Mutating a minibinder against a virion structural protein

The target was a virion structural protein. Its binding site combined the face of a helix, bearing both hydrophobic and charged side chains, with a neighbouring strand and the loop between them.

Target sequence: MWPFKKKKPVNPLYPNPQPCNFRLVSYRWKCKDGSNGYGHIYMQSNPGVDGDQLTKRDIDAIIGIIKRGIVSEYNSLGPDVTILSITYLSYMTESEFYA

Starting minibinder, 92 residues long: SASRQFYVADPGAPNFRRAAIVETFLFSAADRPPDDPELRARRQRAIDLLDEALDAGMLDKIDEVIMDNGGEPDTDELIDLVLEESLAAVTN

The structures and outcomes described here were computed rather than measured, and they remain unverified predictions.

In the starting design, the binder's N-terminal loop ran along the target strand, making backbone hydrogen bonds to target Gln44 and Asn46. The binder's first helix lay against the target helix that runs from Arg57 to Glu73. Each mutant was compared with the running best, initially this design.

Carrying F6W+E64F, the binder was predicted to bind less well than the running best. Binder Phe6, in the N-terminal loop, had nestled among target Met43, Ser45, Leu54, Asp58, Ala61 and Ile62, while binder Glu64, in the third helix, had no lasting target contact. The mutant could not be placed reliably on the target. Tryptophan may have been too large for the pocket, although the two mutations were not separated.

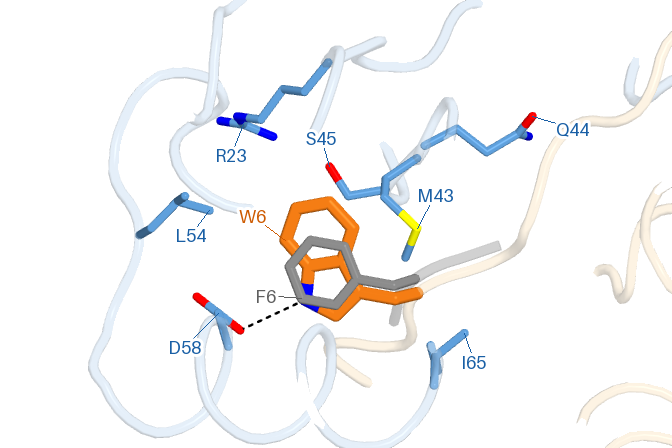
Binder mutation F6W, with the old side chain in gray, the new one in orange, and target residues including Met43, Leu54 and Asp58 in blue. Here and below, any dashes link polar atoms that lie close in one sampled model; the discussion ignores those that don't recur across predictions.

Set against the running best, the F16Y mutant was modelled as the weaker binder. Phe16, in the binder's first helix, had rested against target Tyr27, Ile41, Ile66 and Gly69, and no dependable pose emerged with tyrosine. The only addition was a hydroxyl group, which is probably costly to bury in such a close, largely nonpolar patch.

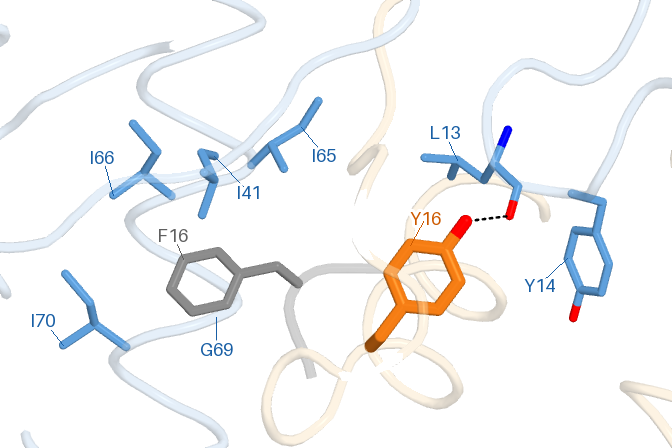
Binder mutation F16Y beside target Ile41, Ile66, Gly69 and Ile70.

With R17H+D31Q, predicted binding weakened. In the binder's first helix, Arg17 had lain against target Tyr14 and hydrogen-bonded to it, and Asp31 had formed a salt bridge with target Arg57. The mutant's placement was uncertain. Histidine has less reach than arginine and glutamine lacks aspartate's charge, so either change could have been responsible.

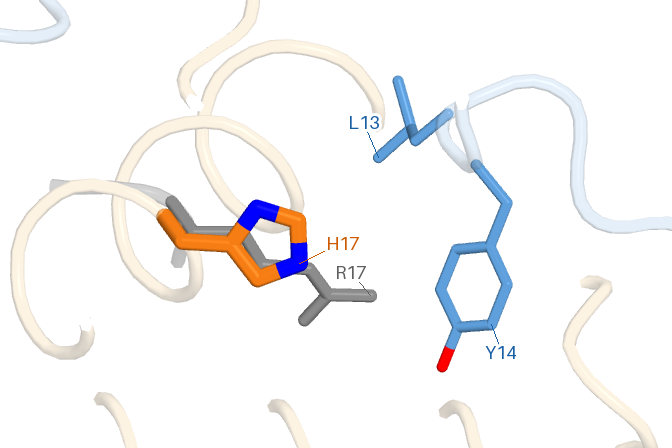
Binder mutation R17H beside target Leu13 and Tyr14.

The reading for A19R+D63E was a predicted loss in affinity. Ala19, in the binder's first helix, had fitted against target Ile65 and Arg68, whereas Asp63, in its third, only grazed target Asn11. The new contacts could not be established. A long, positive side chain beside target Arg68 would plausibly cause crowding and repulsion, though D63E may have contributed.

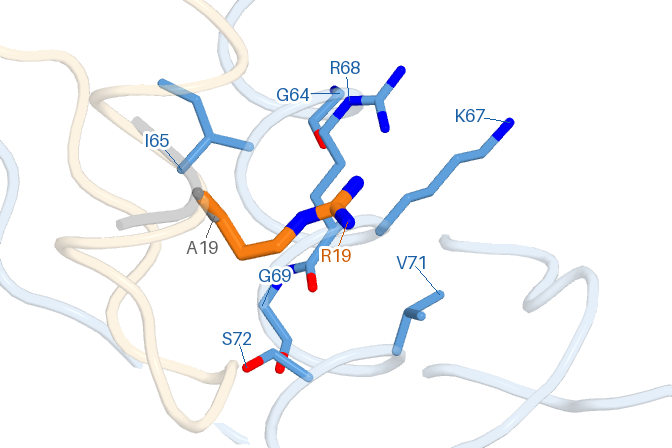
Binder mutation A19R, laid onto the earlier pose, with target Ile65, Arg68 and Ser72.

Y7F+E23P, compared with the running best, was predicted to reduce affinity and gave no trustworthy pose. Binder Tyr7 had touched target Gln44 and paired with its backbone, which phenylalanine could in principle also do. Binder Glu23 had lain over target Ala61, Gly64 and Ile65 and formed a salt bridge with target Arg68. Proline was the likelier culprit, since it removed that charge and could have distorted the binder's first helix.

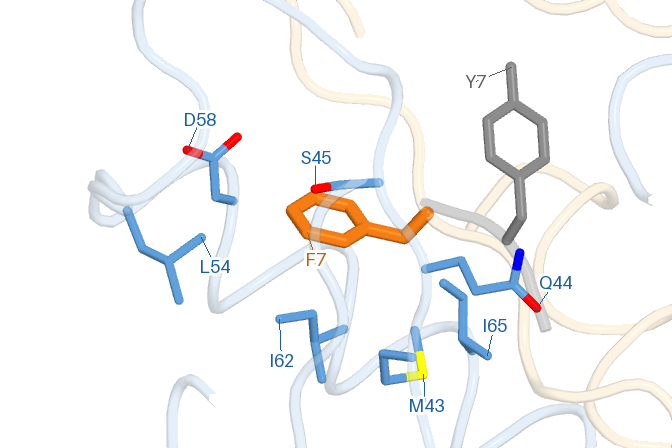
Binder mutation Y7F near target Met43, Gln44 and Ser45.

For A2S+E23K, the computed verdict was worse. Ala2, near the binder's N terminus, had no regular partner on the target, and the mutant found no clear binding position. Lysine at binder position 23 would turn an attraction to target Arg68 into a repulsion, a reasonable explanation that was not tested alone.

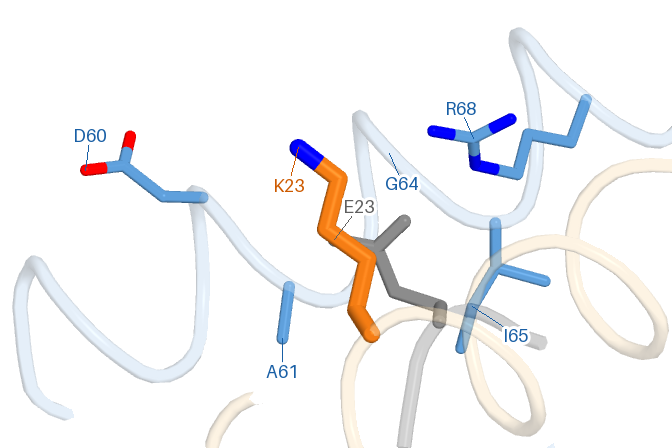
Binder mutation E23K, laid onto the earlier pose, with target Gly64, Ile65 and Arg68.

Carrying V8Y+E23W, the binder was impaired in modelled binding. Val8, in the binder's loop, had only brushed the target strand from Ile41 to Gln44, and binder Glu23 had supplied the salt bridge to target Arg68. Neither new ring could be located with confidence. Added bulk, the lost charge or both may have been to blame.

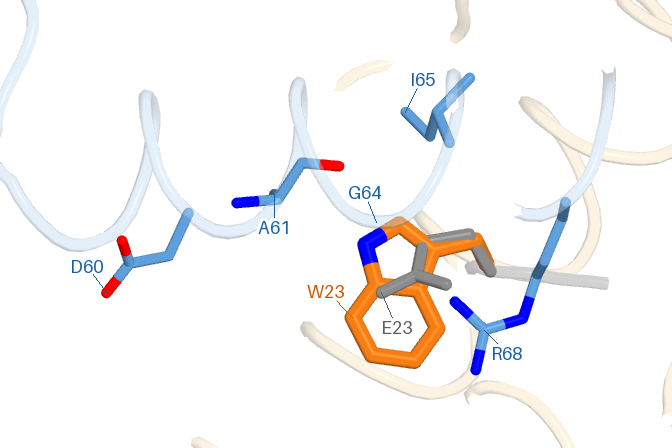
Binder mutation E23W near target Ala61, Ile65 and Arg68.

Versus the running best, the A19W+D31Q mutant was expected to bind more weakly. It replaced the small binder residue facing target Ile65 and Arg68 and removed the charge paired with target Arg57. No reliable complex emerged, and this mutant alone could not distinguish the two effects.

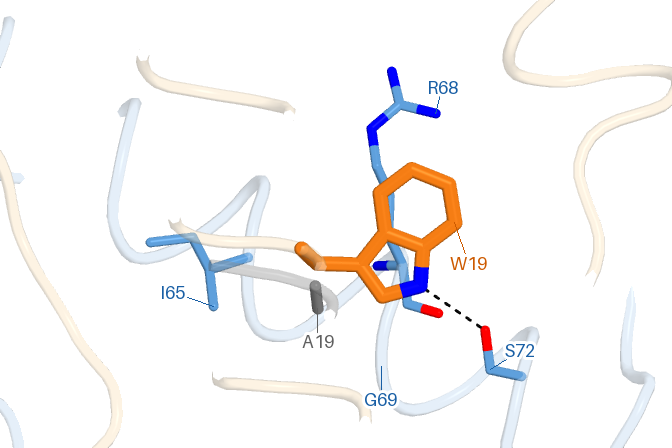
Binder mutation A19W, from the double mutant, near target Ile65 and Arg68.

With A19W alone, predicted binding also weakened and the pose again became uncertain, so tryptophan was harmful without D31Q. Together with the arginine mutant, this suggested that binder Ala19 sat too close to target Ile65 and Arg68 to be replaced by a large side chain. However, every mutant so far had lost a clear pose, so the starting interface may simply have been easy to upset.

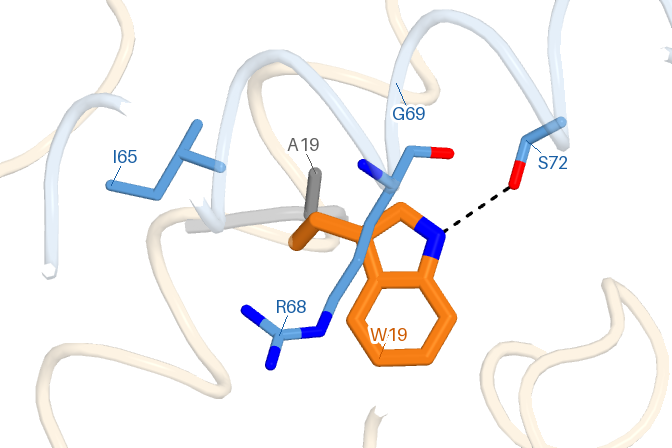
Binder mutation A19W with target Ile65, Arg68, Gly69 and Ser72.

The reading for F27R+V82I was a large predicted gain in affinity. Phe27, in the binder's first helix, had leaned on target Arg57 and Ala61. In a shifted pose, binder Arg27 lay against target Asp60 and Ala61 and hydrogen-bonded to the Asp60 backbone. Arginine plausibly suited this polar end of the target helix, offering a hydrocarbon stem for packing and a positive, hydrogen-bonding tip near acidic residues. Position 82, in the binder's fourth helix, had no stable target contact before or after, but an indirect contribution could not be excluded. Both mutations were carried forward.

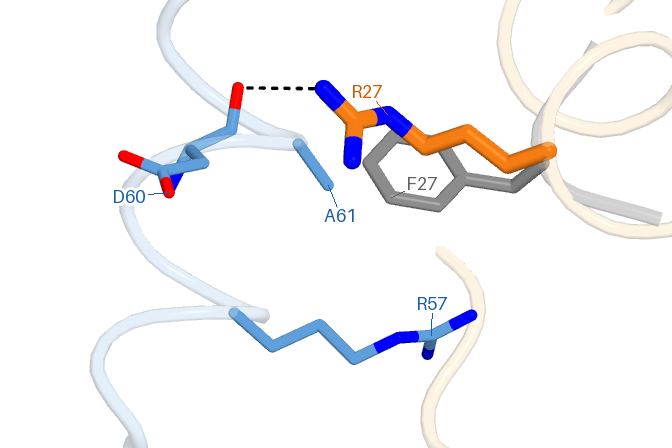
Binder mutation F27R beside target Arg57, Asp60 and Ala61.

R27W+E64L, compared with the new running best, was predicted to reduce affinity greatly and left no dependable pose. Tryptophan probably could not reproduce the interaction of binder Arg27 with target Asp60, in keeping with the poorer showing of phenylalanine there. Binder Glu64 lay outside the interface, but both mutants that made it hydrophobic fared worse, so its loss may also have mattered.

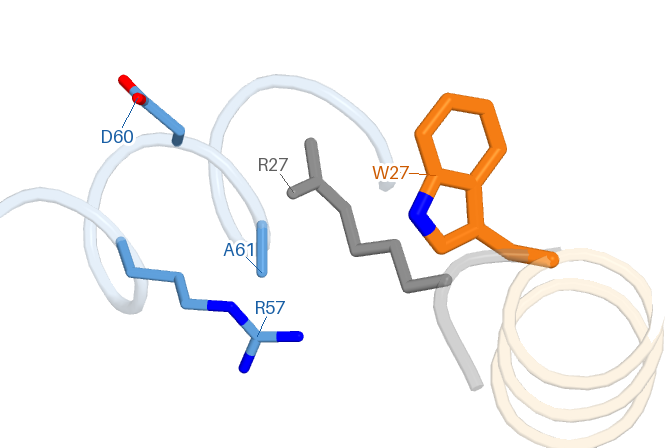
Binder mutation R27W, laid onto the earlier pose, with target Arg57, Asp60 and Ala61.

For I66V, the computed verdict was no real difference. Neither side chain at this position in the binder's third helix kept contact with the target, and removing one methyl group was apparently tolerated. The running best stayed as it was.

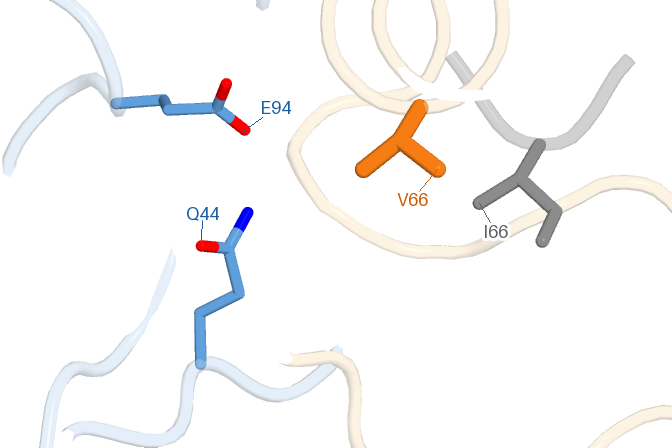
Binder mutation I66V with target Gln44 and Glu94.

Carrying D63A+I66V, the binder improved in predicted binding. Neither third-helix position engaged the target steadily before or after, yet the pose shifted, bringing binder Tyr7 against target Leu13 and binder Val8 against target Met43. Because I66V alone had been neutral, the gain pointed to D63A, by itself or together with the valine. Alanine favors helices more than aspartate does and may have steadied the fold. Both mutations joined the running best.

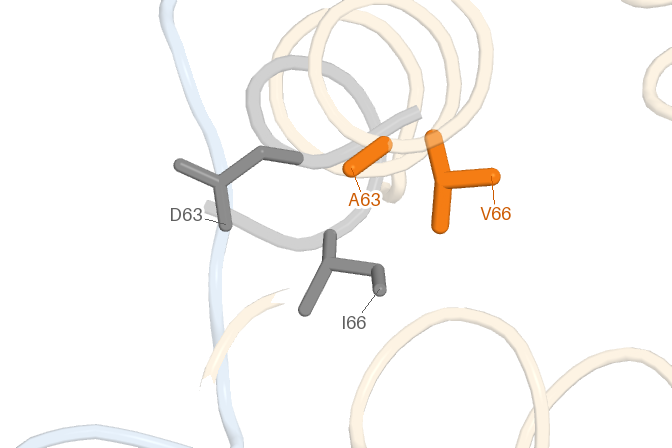
Binder mutations D63A+I66V, with the old binder laid onto the new pose.

Set against this running best, the V66G mutant was modelled as a far weaker binder. Position 66 of the binder remained off the interface, and a new hydrogen bond from binder Arg27 to the backbone of target Arg57 did not explain the loss. Glycine, flexible and lacking a side chain, may have loosened a helix that either isoleucine or valine could support.

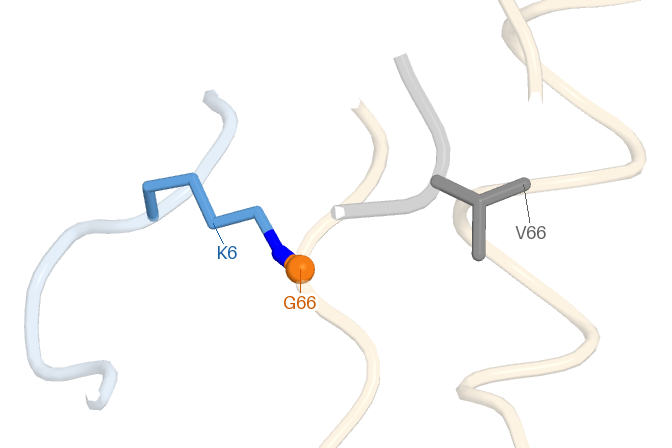
Binder mutation V66G, with the old binder laid onto the new pose and target Lys6 drawn.

With E23L, predicted binding weakened. Binder Leu23 still covered target Gly64 and Ile65 and touched target Arg68, but it could not form the salt bridge. Binder Asn15 also lost its hydrogen bond to target Ser72, and binder Ala19 its contact with target Ile65. Gains elsewhere, including a salt bridge from binder Arg27 to target Asp58, did not compensate. Since local packing survived, the negative charge was probably what mattered, consistent with the proline, lysine and tryptophan mutants.

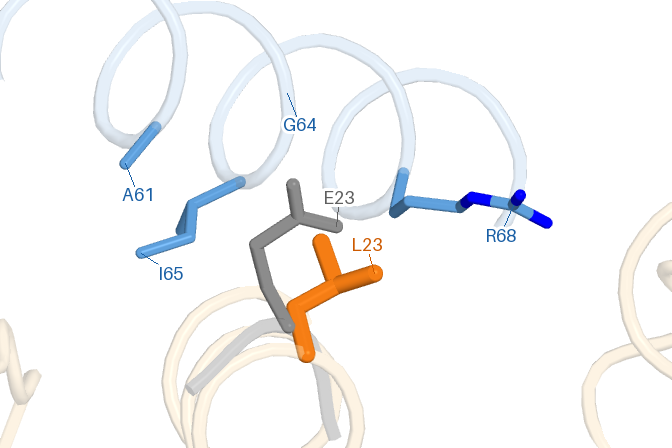
Binder mutation E23L beside target Gly64, Ile65 and Arg68.

The reading for D10I was a large predicted loss in affinity. Asp10, in the binder's loop, had rested on target Tyr98 and hydrogen-bonded to it through the binder backbone, whereas isoleucine held no lasting contact. Binder Ala9 now met target Tyr98 and binder Ile21 met target Leu13, but binder Val8 left target Met43. Aspartate readily adopts turn conformations that branched isoleucine resists, so the loop may have changed shape.

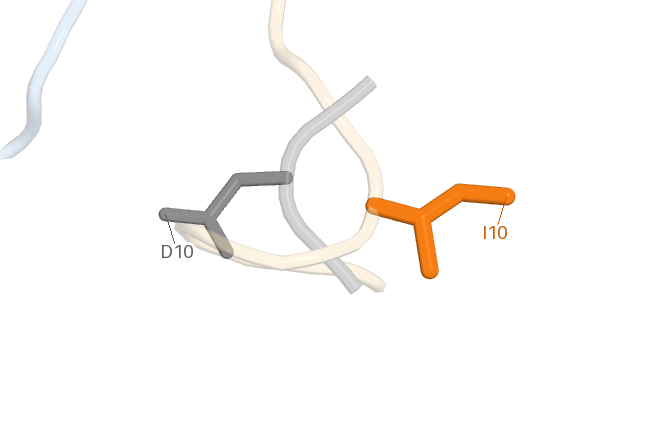
Binder mutation D10I, with the old binder laid onto the new pose.

Q5L+F16N, compared with the running best, was predicted to reduce affinity sharply. Binder Gln5 had used its backbone to hydrogen-bond with target Asn46, which leucine merely skimmed. Binder Phe16 had reached target Ile41, Ile66, Gly69 and Ile70, of which asparagine retained only Ile41. Binder loop residues 6 to 8 lost packing as well. A small polar side chain probably left the hydrophobic patch underfilled, although the loosened loop could share the blame.

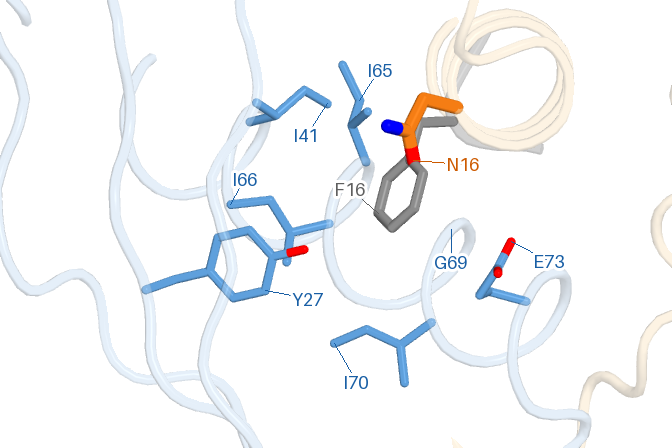
Binder mutation F16N among target Ile41, Ile66, Gly69 and Ile70.

For L81A, the computed verdict was better. Neither residue at this position in the binder's fourth helix made a persistent target contact, but binder Phe6 regained its packing against target Met43. A smaller side chain may have let the helices settle differently, though the contacts did not reveal how. L81A was carried forward.

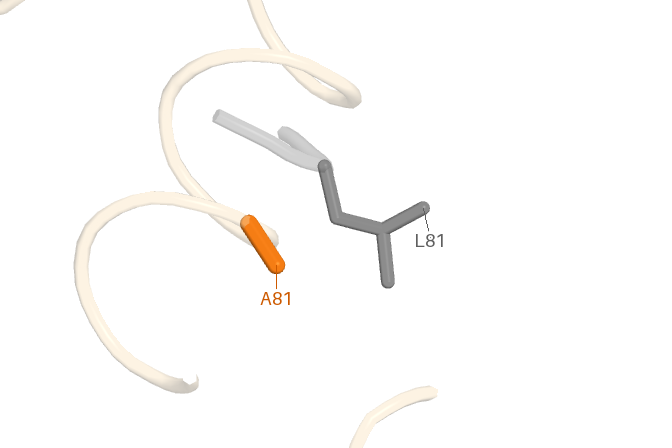
Binder mutation L81A, with the old binder laid onto the new pose.

Carrying F6K, the binder was severely impaired in predicted binding. Binder Phe6 had filled the pocket lined by target Met43, Leu54, Ala61 and Ile62, whereas lysine only grazed target Gln44, Ser45 and Asn46. The pose shifted, binder Tyr7 moved onto target Asp58 and Ala61, and binder Arg4 lost its packing against target Ser45 and Val49. The pocket probably could not accept a buried charge, just as it may have lacked room for tryptophan.

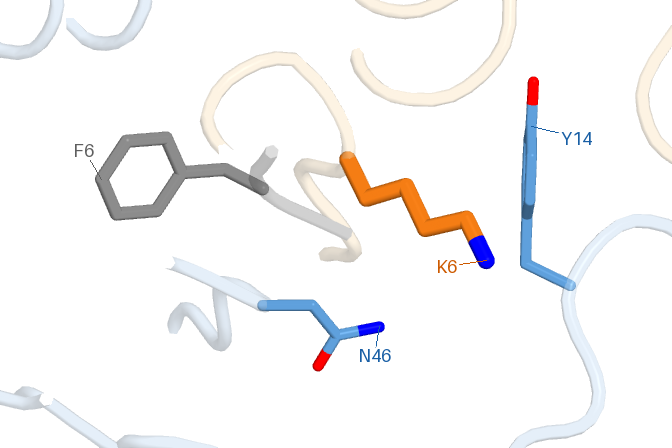
Binder mutation F6K, with the old binder laid onto the new pose and target Tyr14 and Asn46 drawn.

The best design overall carried F27R+D63A+I66V+L81A+V82I. It had a confidently modelled interface and was predicted to bind far better than the starting design, although Arg27 was its only new residue in steady contact with the target.

Final sequence: SASRQFYVADPGAPNFRRAAIVETFLRSAADRPPDDPELRARRQRAIDLLDEALDAGMLDKIAEVVMDNGGEPDTDELIDAILEESLAAVTN

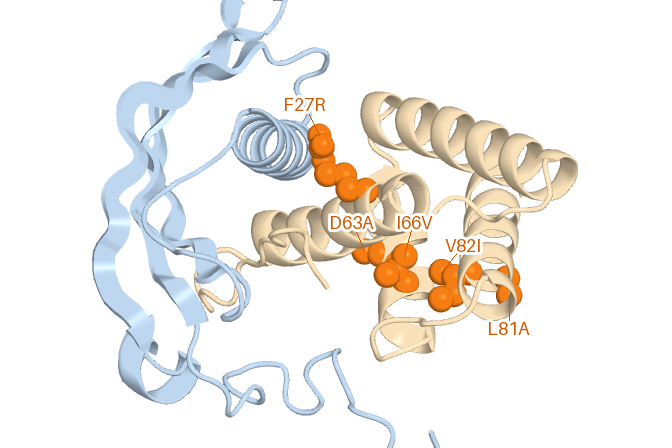
The final complex, with the target in pale blue, the binder in pale orange and the side chains that differ from the start as orange spheres.

For this target, the predictions favored a binder with two phenylalanine anchors: Phe6 in the pocket around target Met43, Leu54 and Ile62, and Phe16 on the patch around target Ile41, Ile66 and Gly69. They favored a loop that paired its backbone with target Gln44 and Asn46 and kept binder Asp10 beside target Tyr98. Along the binder's first helix, they favored a small residue at position 19, an acidic one at 23 facing target Arg68, and probably arginine at 27 beside target Asp60. The final model also had salt bridges from binder Arg4 to target Asp58, binder Asp31 to target Arg57, and binder Asp51 and Asp55 to target Arg68, none of them tested in isolation.

The predictions disfavored enlarging the anchors or making them polar, adding bulk at binder position 19, removing the negative charge at 23, and placing isoleucine at 10. Away from the interface, they favored alanine at binder positions 63 and 81 and valine or isoleucine over glycine at 66, suggesting that the scaffold holding the contact residues mattered too.